Interviewer: The target is an archaeal Sm domain-containing protein: MFPNEKLKELINNKIRVEMKEQNLLLEGRLKAADDYMNIHLEDTKEIIDGKEKRALGSVILRGNNIIYLEKIN

The starting binder is an antibody Fv: VH: QVQLQQSGPGLVKPSQTLSLTCGISGDSITNTTVNWNWLRQSPSRGLEWLGRTFYSSQWNNDYAVSMKSRITINPDTSRNQFSLQLNSVTPEDTAVYYCARFKLGLRTGDSKDRAVWGRGTLVTVSS VL: QSVLTQPPSASGTPGQRVTISCSGSSSNSIINFVNWYQQVPGKPPKLLIYYDDKRISGVSDRFSGSKSGTSASLAISGLQSEDEADYYCEAFDFGLLELVFGGGTKLTVL

Modelled complex:
């Protein structure tokens, strides 16, 4: 039984992530996810009002701050 | 104000395809900060999320695992609407069907825009 | 089937405080934040609370949300007859990558 198995299937895919902190919407390529939903994104960009605003590169997102995520492509 | 207008037949025979349409006023279906959803509600199963479509560089779809083999959600940018097709229906598919617009993030802080639902369409599957 | 568990009913008298709980039903469920909807018969669900504890603009401050551990709660203070409705919790389940709903709670105002 692997509660985050579906999240790990998204590794190497582009995802869009909604974060509670600072009301961020981020896009990036998912490189890793752990059992606590902490995730590593690469080529990460912040999206404001539908537009890319800032390149963030490689980031680690805390699982307890993730509101929602979805695969994009 | 964003409003959703649902249309489609209320009676469908078993084994046929259920088809519904959701028209959008006050927003564009290509708004990249939202996703466009179909849900349904029945006394036996309650509220169920069926799937969504959304635009982010390309059109994207996600479907509930229980529906994946039978469901299609299509955007129509020229008419500013999106559709639900559910194949091979049975009486267990009888429900009130809703379309809904869910906004990602609240950059401006206007939380009223977080969720907008259509009025619902009762679809009965019966011979 | 409901992924989120709610009591099927709740009741109170005018002026009282009522709480409705919501928790994950399965060990495969991964729920971070809970939203709350009110549904009056014949109408679509209306969002009241999002991200556990944030009130939608225009919703009375008699409604509040909270979360302790894996259990979320909706509280309604100063209960009024118009609060009689069905209440649903909703969340994004990271185990499924789907939106999931509770089975609903029918609130009766006595």
């Amino acid at each position: 039984m692997f509660p985050n198995e579906k999240l790990k299937e998204l590794i190497n895919n582009k995802i869009r992530v909604e974060m509670k902190e600072q009301n961020l919407l981020l896009e990036g390529r998912l490189k890793a996810a752990d059992d606590y939903m902490n995730i590593h994104l690469e080529d990460t960009k912040e999206i404001i009002d539908g537009k890319e605003k800032r390149a963030l590169g490689s980031v680690i997102l805390r699982g307890n701050n993730i509101i929602y995520l979805e695969k994009i492509n | 104000q964003v409003q959703l207008q649902q249309s489609g037949p209320g009676l469908v025979k078993p084994s046929q395809t259920l088809s519904l349409t959701c028209g959008i006023s006050g927003d564009s279906i290509t708004n990249t900060t939202v996703n466009w959803n179909w849900l349904r509600q029945s006394p036996s199963r309650g509220l169920e999320w069926l799937g969504r479509t959304f635009y982010s560089s390309q059109w994207n779809n996600d479907y509930a695992v229980s529906m994946k083999s039978r469901i299609t959600i299509n955007p129509d940018t020229s008419r500013n609407q999106f559709s639900l097709q559910l194949n091979s229906v049975t009486p267990e598919d009888t429900a009130v069907y809703y379309c809904a617009r869910f906004k990602l993030g609240l950059r401006t802080g206007d939380s009223k825009d977080r969720a907008v639902w259509g009025r619902g369409t009762l679809v009965t599957v019966s011979s | 089937q409901s992924v989120l568990t709610q009591p099927p009913s709740a009741s109170g008298t005018p002026g009282q405080r009522v709480t409705i709980s919501c928790s994950g039903s399965s060990s495969n469920s991964i729920i971070n934040f809970v939203n709350w909807y009110q549904q009056v018969p014949g109408k679509p669900p209306k969002l009241l609370i999002y991200y556990d504890d944030k009130r939608i603009s225009g919703v009375s401050d008699r409604f509040s949300g909270s979360k302790s551990g894996t259990s979320a709660s909706l509280a309604i203070s100063g209960l009024q007859s118009e609060d009689e409705a069905d209440y649903y919790c909703e969340a994004f389940d990271f185990g499924l990558l789907e939106l999931v709903f509770g089975g609903g709670t029918k609130l009766t105002v006595l």

Where do they meet?

Designer: All structures and binding effects here are computed, not measured. Numbering is sequential along each chain, and residues without a chain label are the target's.

The site centres on strands where hydrophobic L25, I67, Y68 and L69 lie beside acidic E18 and E70. Heavy-chain N35 and R52 make polar contacts with Y68 and E70, while heavy-chain R114 and light-chain Y51 engage E18. Light-chain F33, F92 and F94 cover much of the hydrophobic surface.

Interviewer: What does light-chain L97→M do in CDR-L3?

Designer: It is predicted to diminish binding. Leucine rests against helical K6 and L10, whereas methionine lies against M37, and heavy-chain N35 loses its hydrogen bond to E70. The branched leucine may fit the helix better, and it stays.

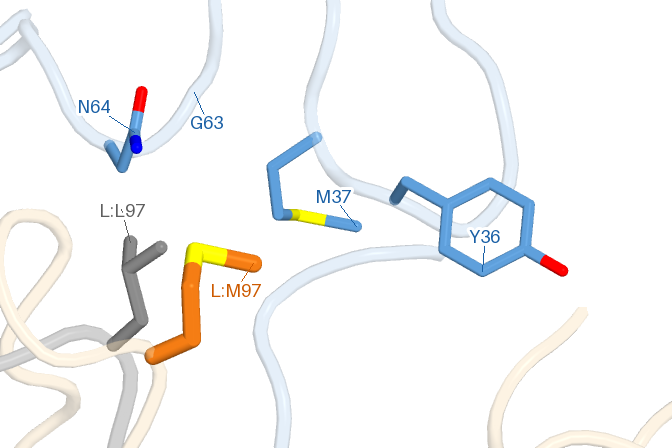
Light-chain L97→M near M37, G63 and N64, with the old binder overlaid on the new pose, the old side chain gray, the new orange and target residues blue. Throughout, dashed lines are the polar contacts of just the one model drawn; only those that persist from model to model count as bonds in the text.

Interviewer: And light-chain F94→G, in the same loop?

Designer: This candidate is a better predicted binder and becomes the best design so far. The ring touched M37, I66 and L69; glycine only grazes M37, which light-chain F92 now contacts. Light-chain N32 also loses a hydrogen bond to the I66 backbone. The contacts don't readily explain the gain, though the loop may settle more easily without the ring.

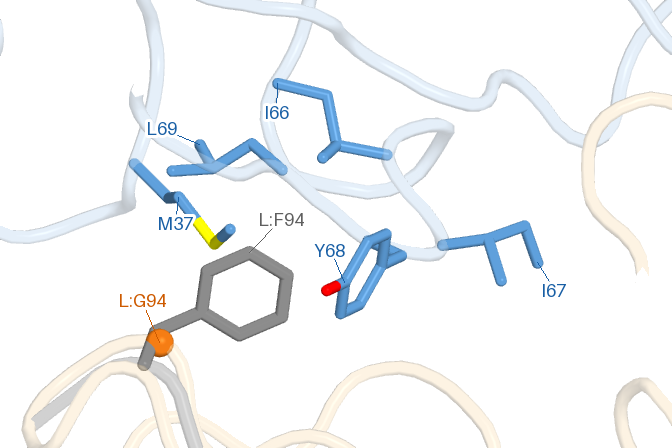
Light-chain F94→G beside M37 and I66 through L69.

Interviewer: What about heavy-chain G105→P in CDR-H3?

Designer: That gives a poorer predicted binder, so glycine remains. Its backbone hydrogen bond to E18 gives way to proline packing against E18 and N23. Proline has no amide hydrogen to donate, which plausibly explains the cost.

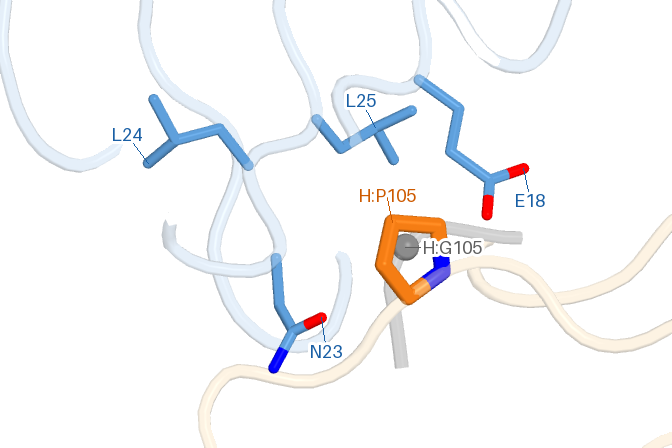
Heavy-chain G105→P with E18, N23, L24 and L25.

Interviewer: How does light-chain S27→D fare in CDR-L1?

Designer: Predicted binding is about the same, and the change is not kept. Either residue only brushes P3, so the added charge probably has little to act on.

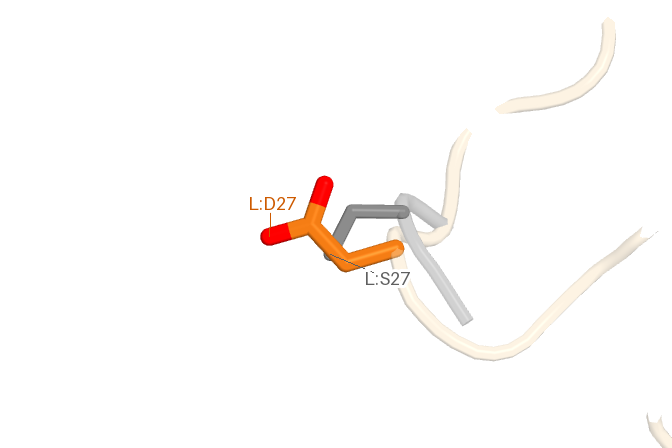
Light-chain S27→D, with no target residue near enough to draw.

Interviewer: And heavy-chain R114→W in CDR-H3?

Designer: It is predicted to diminish binding sharply and is dropped. Arginine forms a salt bridge with E18, which bulky, neutral tryptophan cannot do. That is a likely cause, but the candidate cannot be placed reliably on the target, so its contacts are unknown.

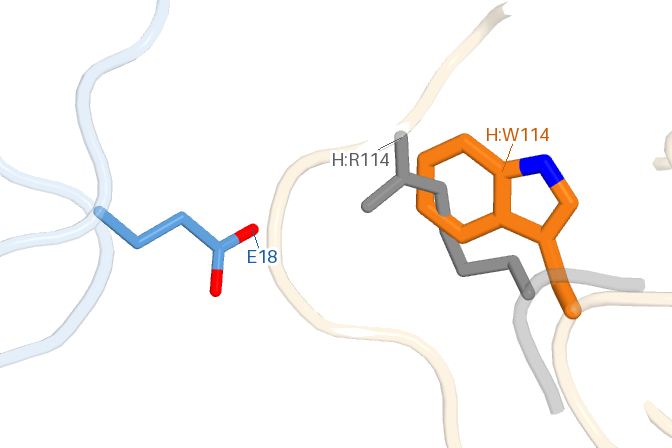
Heavy-chain R114→W with E18.

Interviewer: What happens with light-chain G95→W in CDR-L3?

Designer: It is a poorer predicted binder than the best design so far. Glycine scarcely reaches K6, while tryptophan lies against M1, F2 and P3, and the light-chain L96 backbone gains a hydrogen bond to K6. The added contacts don't explain the decline; perhaps the loop needs the flexibility of glycine, which stays.

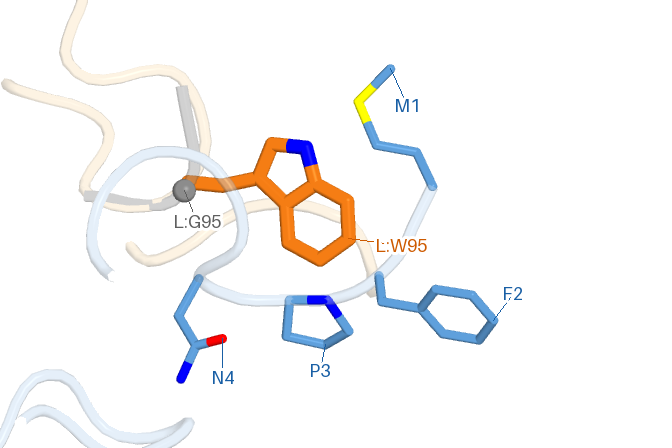
Light-chain G95→W beside M1, F2, P3 and N4.

Interviewer: And light-chain Y51→E in CDR-L2?

Designer: This is a far poorer predicted binder, so tyrosine is retained. It hydrogen-bonds to E18 and leans on I67. No dependable pose emerges with glutamate, but shedding the ring and putting an acid near E18 could cost packing and add repulsion.

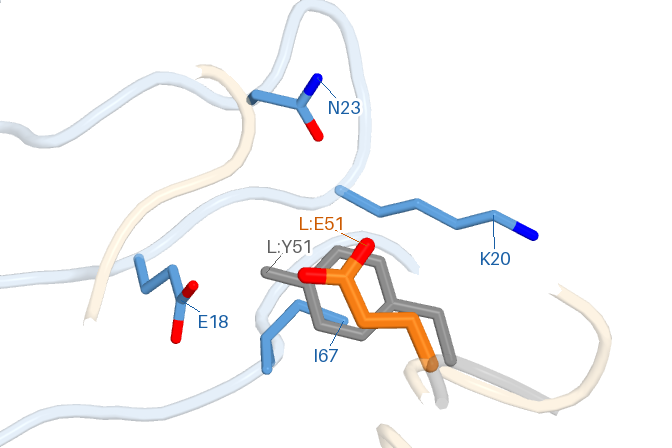
Light-chain Y51→E overlaid on the earlier design's pose, with E18, K20, N23 and I67.

Interviewer: What does heavy-chain F54→L do in CDR-H2?

Designer: It is predicted to boost binding, and joins light-chain F94→G in the best design so far. Phenylalanine touched R16, E70 and I72; leucine keeps only E70. Elsewhere, light-chain Y51 gains packing with K20 and light-chain L99 with Y68, and acidic heavy-chain D62 no longer sits close to E70. The smaller side chain may let the whole Fv seat more comfortably.

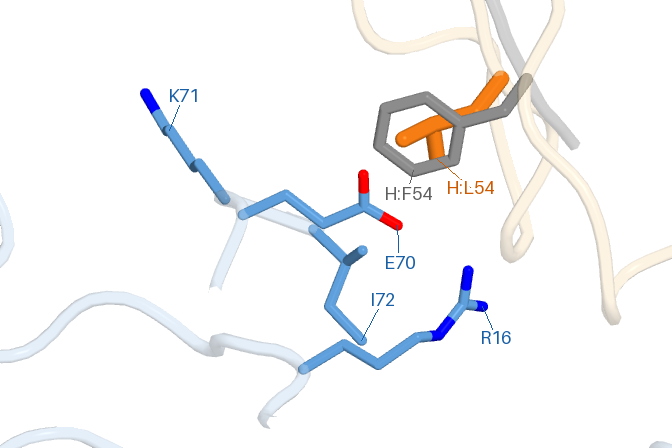
Heavy-chain F54→L with R16, E70, K71 and I72.

Interviewer: How about heavy-chain R107→Y in CDR-H3?

Designer: The change is predicted to diminish binding and is set aside. Arginine at this stage forms a salt bridge with E46, hydrogen-bonds to the Q22 backbone and rests on N23. Tyrosine merely skims D49, and new light-chain contacts with N64, I66 and I67 apparently don't compensate.

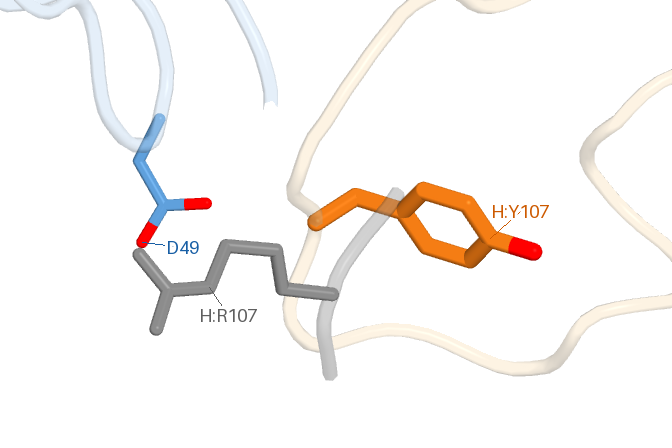
Heavy-chain R107→Y near D49, with the old binder overlaid on the new pose.

Interviewer: And heavy-chain N35→W in CDR-H1?

Designer: It makes a much poorer predicted binder, so asparagine stays. Asparagine hydrogen-bonds to both Y68 and E70; tryptophan bonds to and presses on E70 alone. Despite new polar contacts elsewhere, heavy-chain R52 loses both its Y68 hydrogen bond and its E70 salt bridge, suggesting that the large ring disrupts a closely fitted network.

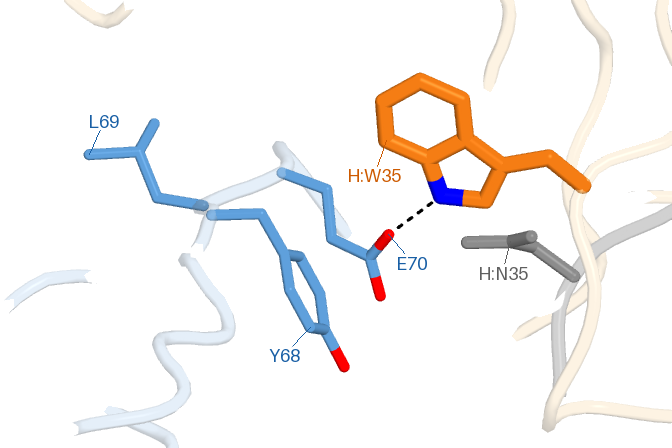
Heavy-chain N35→W with Y68, L69 and E70.

Interviewer: What comes of heavy-chain Q58→K in CDR-H2?

Designer: Predicted binding is essentially unchanged, and glutamine remains. Both side chains lie against the terminal N73, so this edge position seems to accept either long polar residue.

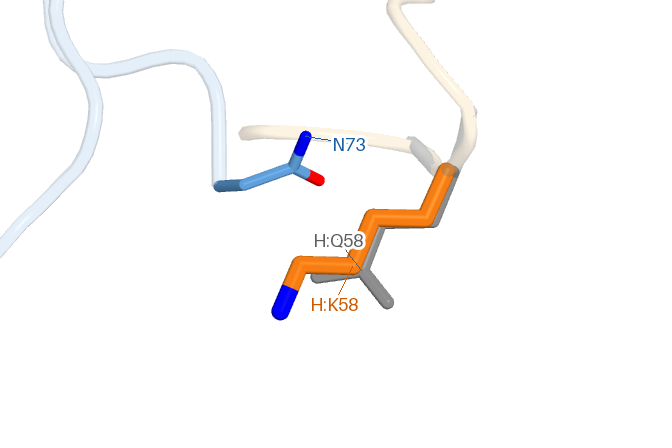
Heavy-chain Q58→K beside N73.

Interviewer: And nearby, heavy-chain S56→E?

Designer: That is predicted to diminish binding greatly and is discarded. Serine sits against I72, whereas glutamate ends up near the negative charge of D35. CDR-H3 also loses its packing with L25 and hydrogen bonds to E18 and Q22, so repulsion or extra bulk may be shifting the whole binder.

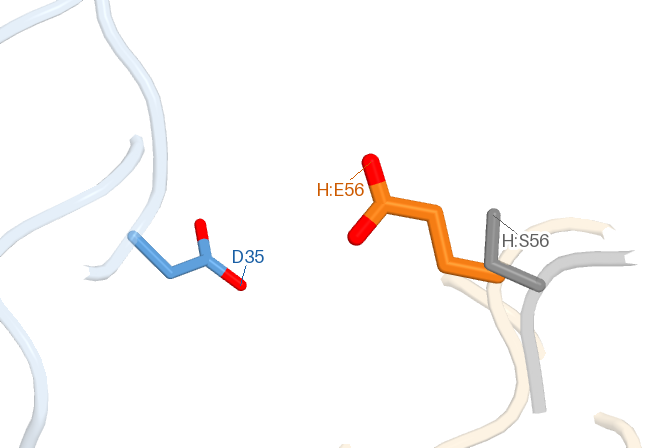
Heavy-chain S56→E near D35, with the old binder overlaid on the new pose.

Interviewer: What about heavy-chain N60→T in that loop?

Designer: It is a comparable predicted binder and is not carried forward. Asparagine touches I72 and hydrogen-bonds to the N73 backbone; threonine touches K71 instead. Heavy-chain L54 picks up I72 and heavy-chain L104 picks up R16, while heavy-chain R107 loses its bond to Q22. These exchanges may cancel out.

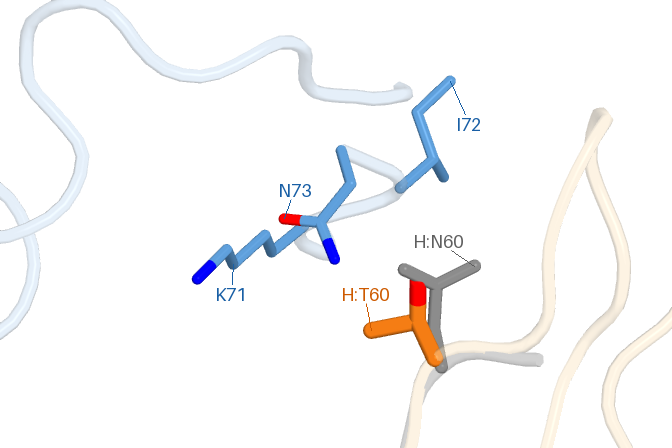
Heavy-chain N60→T with K71, I72 and N73.

Interviewer: How does light-chain F92→V fare in CDR-L3?

Designer: This candidate is a far poorer predicted binder, so phenylalanine stays. Its ring covers Y68 and L69 in the middle of the site. Valine is probably too short to do so, though its modelled pose is too uncertain to show contacts.

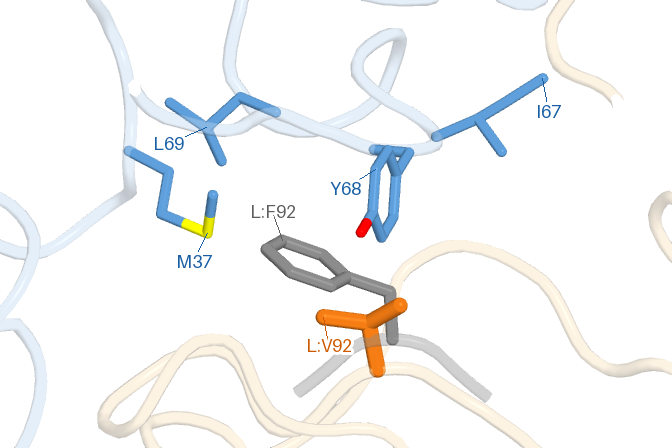
Light-chain F92→V with M37, I67, Y68 and L69.

Interviewer: And heavy-chain R107→K in CDR-H3?

Designer: Predicted binding holds about level, and arginine is kept. Lysine preserves the E46 salt bridge but gives up Q22 and N23 and approaches positively charged R54, while heavy-chain T108 gains a hydrogen bond to D49. Together with the tyrosine result, this suggests that the positive charge matters most here.

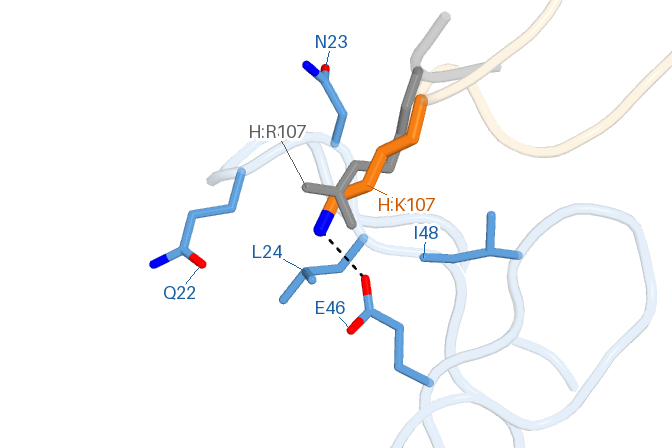
Heavy-chain R107→K with Q22, N23, E46 and I48.

Interviewer: Which design is best overall?

Designer: The one carrying light-chain F94→G / heavy-chain F54→L, a far better predicted binder than the start, with a confidently modelled interface: VH: QVQLQQSGPGLVKPSQTLSLTCGISGDSITNTTVNWNWLRQSPSRGLEWLGRTLYSSQWNNDYAVSMKSRITINPDTSRNQFSLQLNSVTPEDTAVYYCARFKLGLRTGDSKDRAVWGRGTLVTVSS VL: QSVLTQPPSASGTPGQRVTISCSGSSSNSIINFVNWYQQVPGKPPKLLIYYDDKRISGVSDRFSGSKSGTSASLAISGLQSEDEADYYCEAFDGGLLELVFGGGTKLTVL

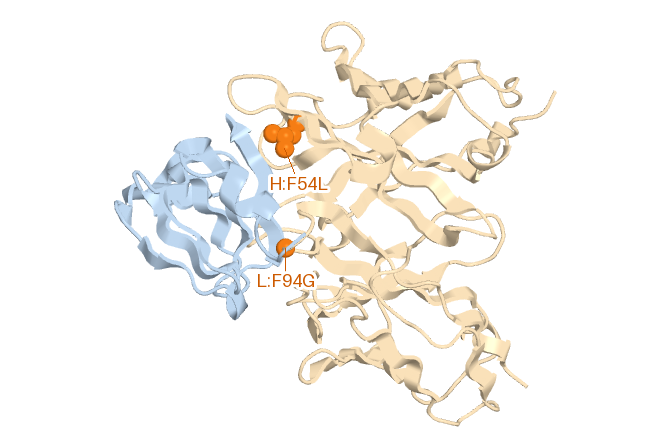
The final complex, with the target pale blue, the binder pale orange and the changes light-chain F94→G / heavy-chain F54→L as orange spheres.

Interviewer: So what does this target want from a binder?

Designer: The predictions favor positive charges and hydrogen-bond donors facing its acids. E18 is met by heavy-chain R114, light-chain Y51 and the backbone of heavy-chain G105; E70 by compact heavy-chain N35 alongside heavy-chain R52; and E46 by arginine or lysine at heavy-chain 107. For packing, they favor an aromatic ring at light-chain 92 over Y68 and L69, and leucine at light-chain 97 against the helix. Less bulk suits two positions: glycine at light-chain 94 and leucine at heavy-chain 54.

They argue against glutamate at light-chain 51 or heavy-chain 56, proline at heavy-chain 105, and tryptophan at heavy-chain 35, heavy-chain 114 or light-chain 95, even where it adds contacts.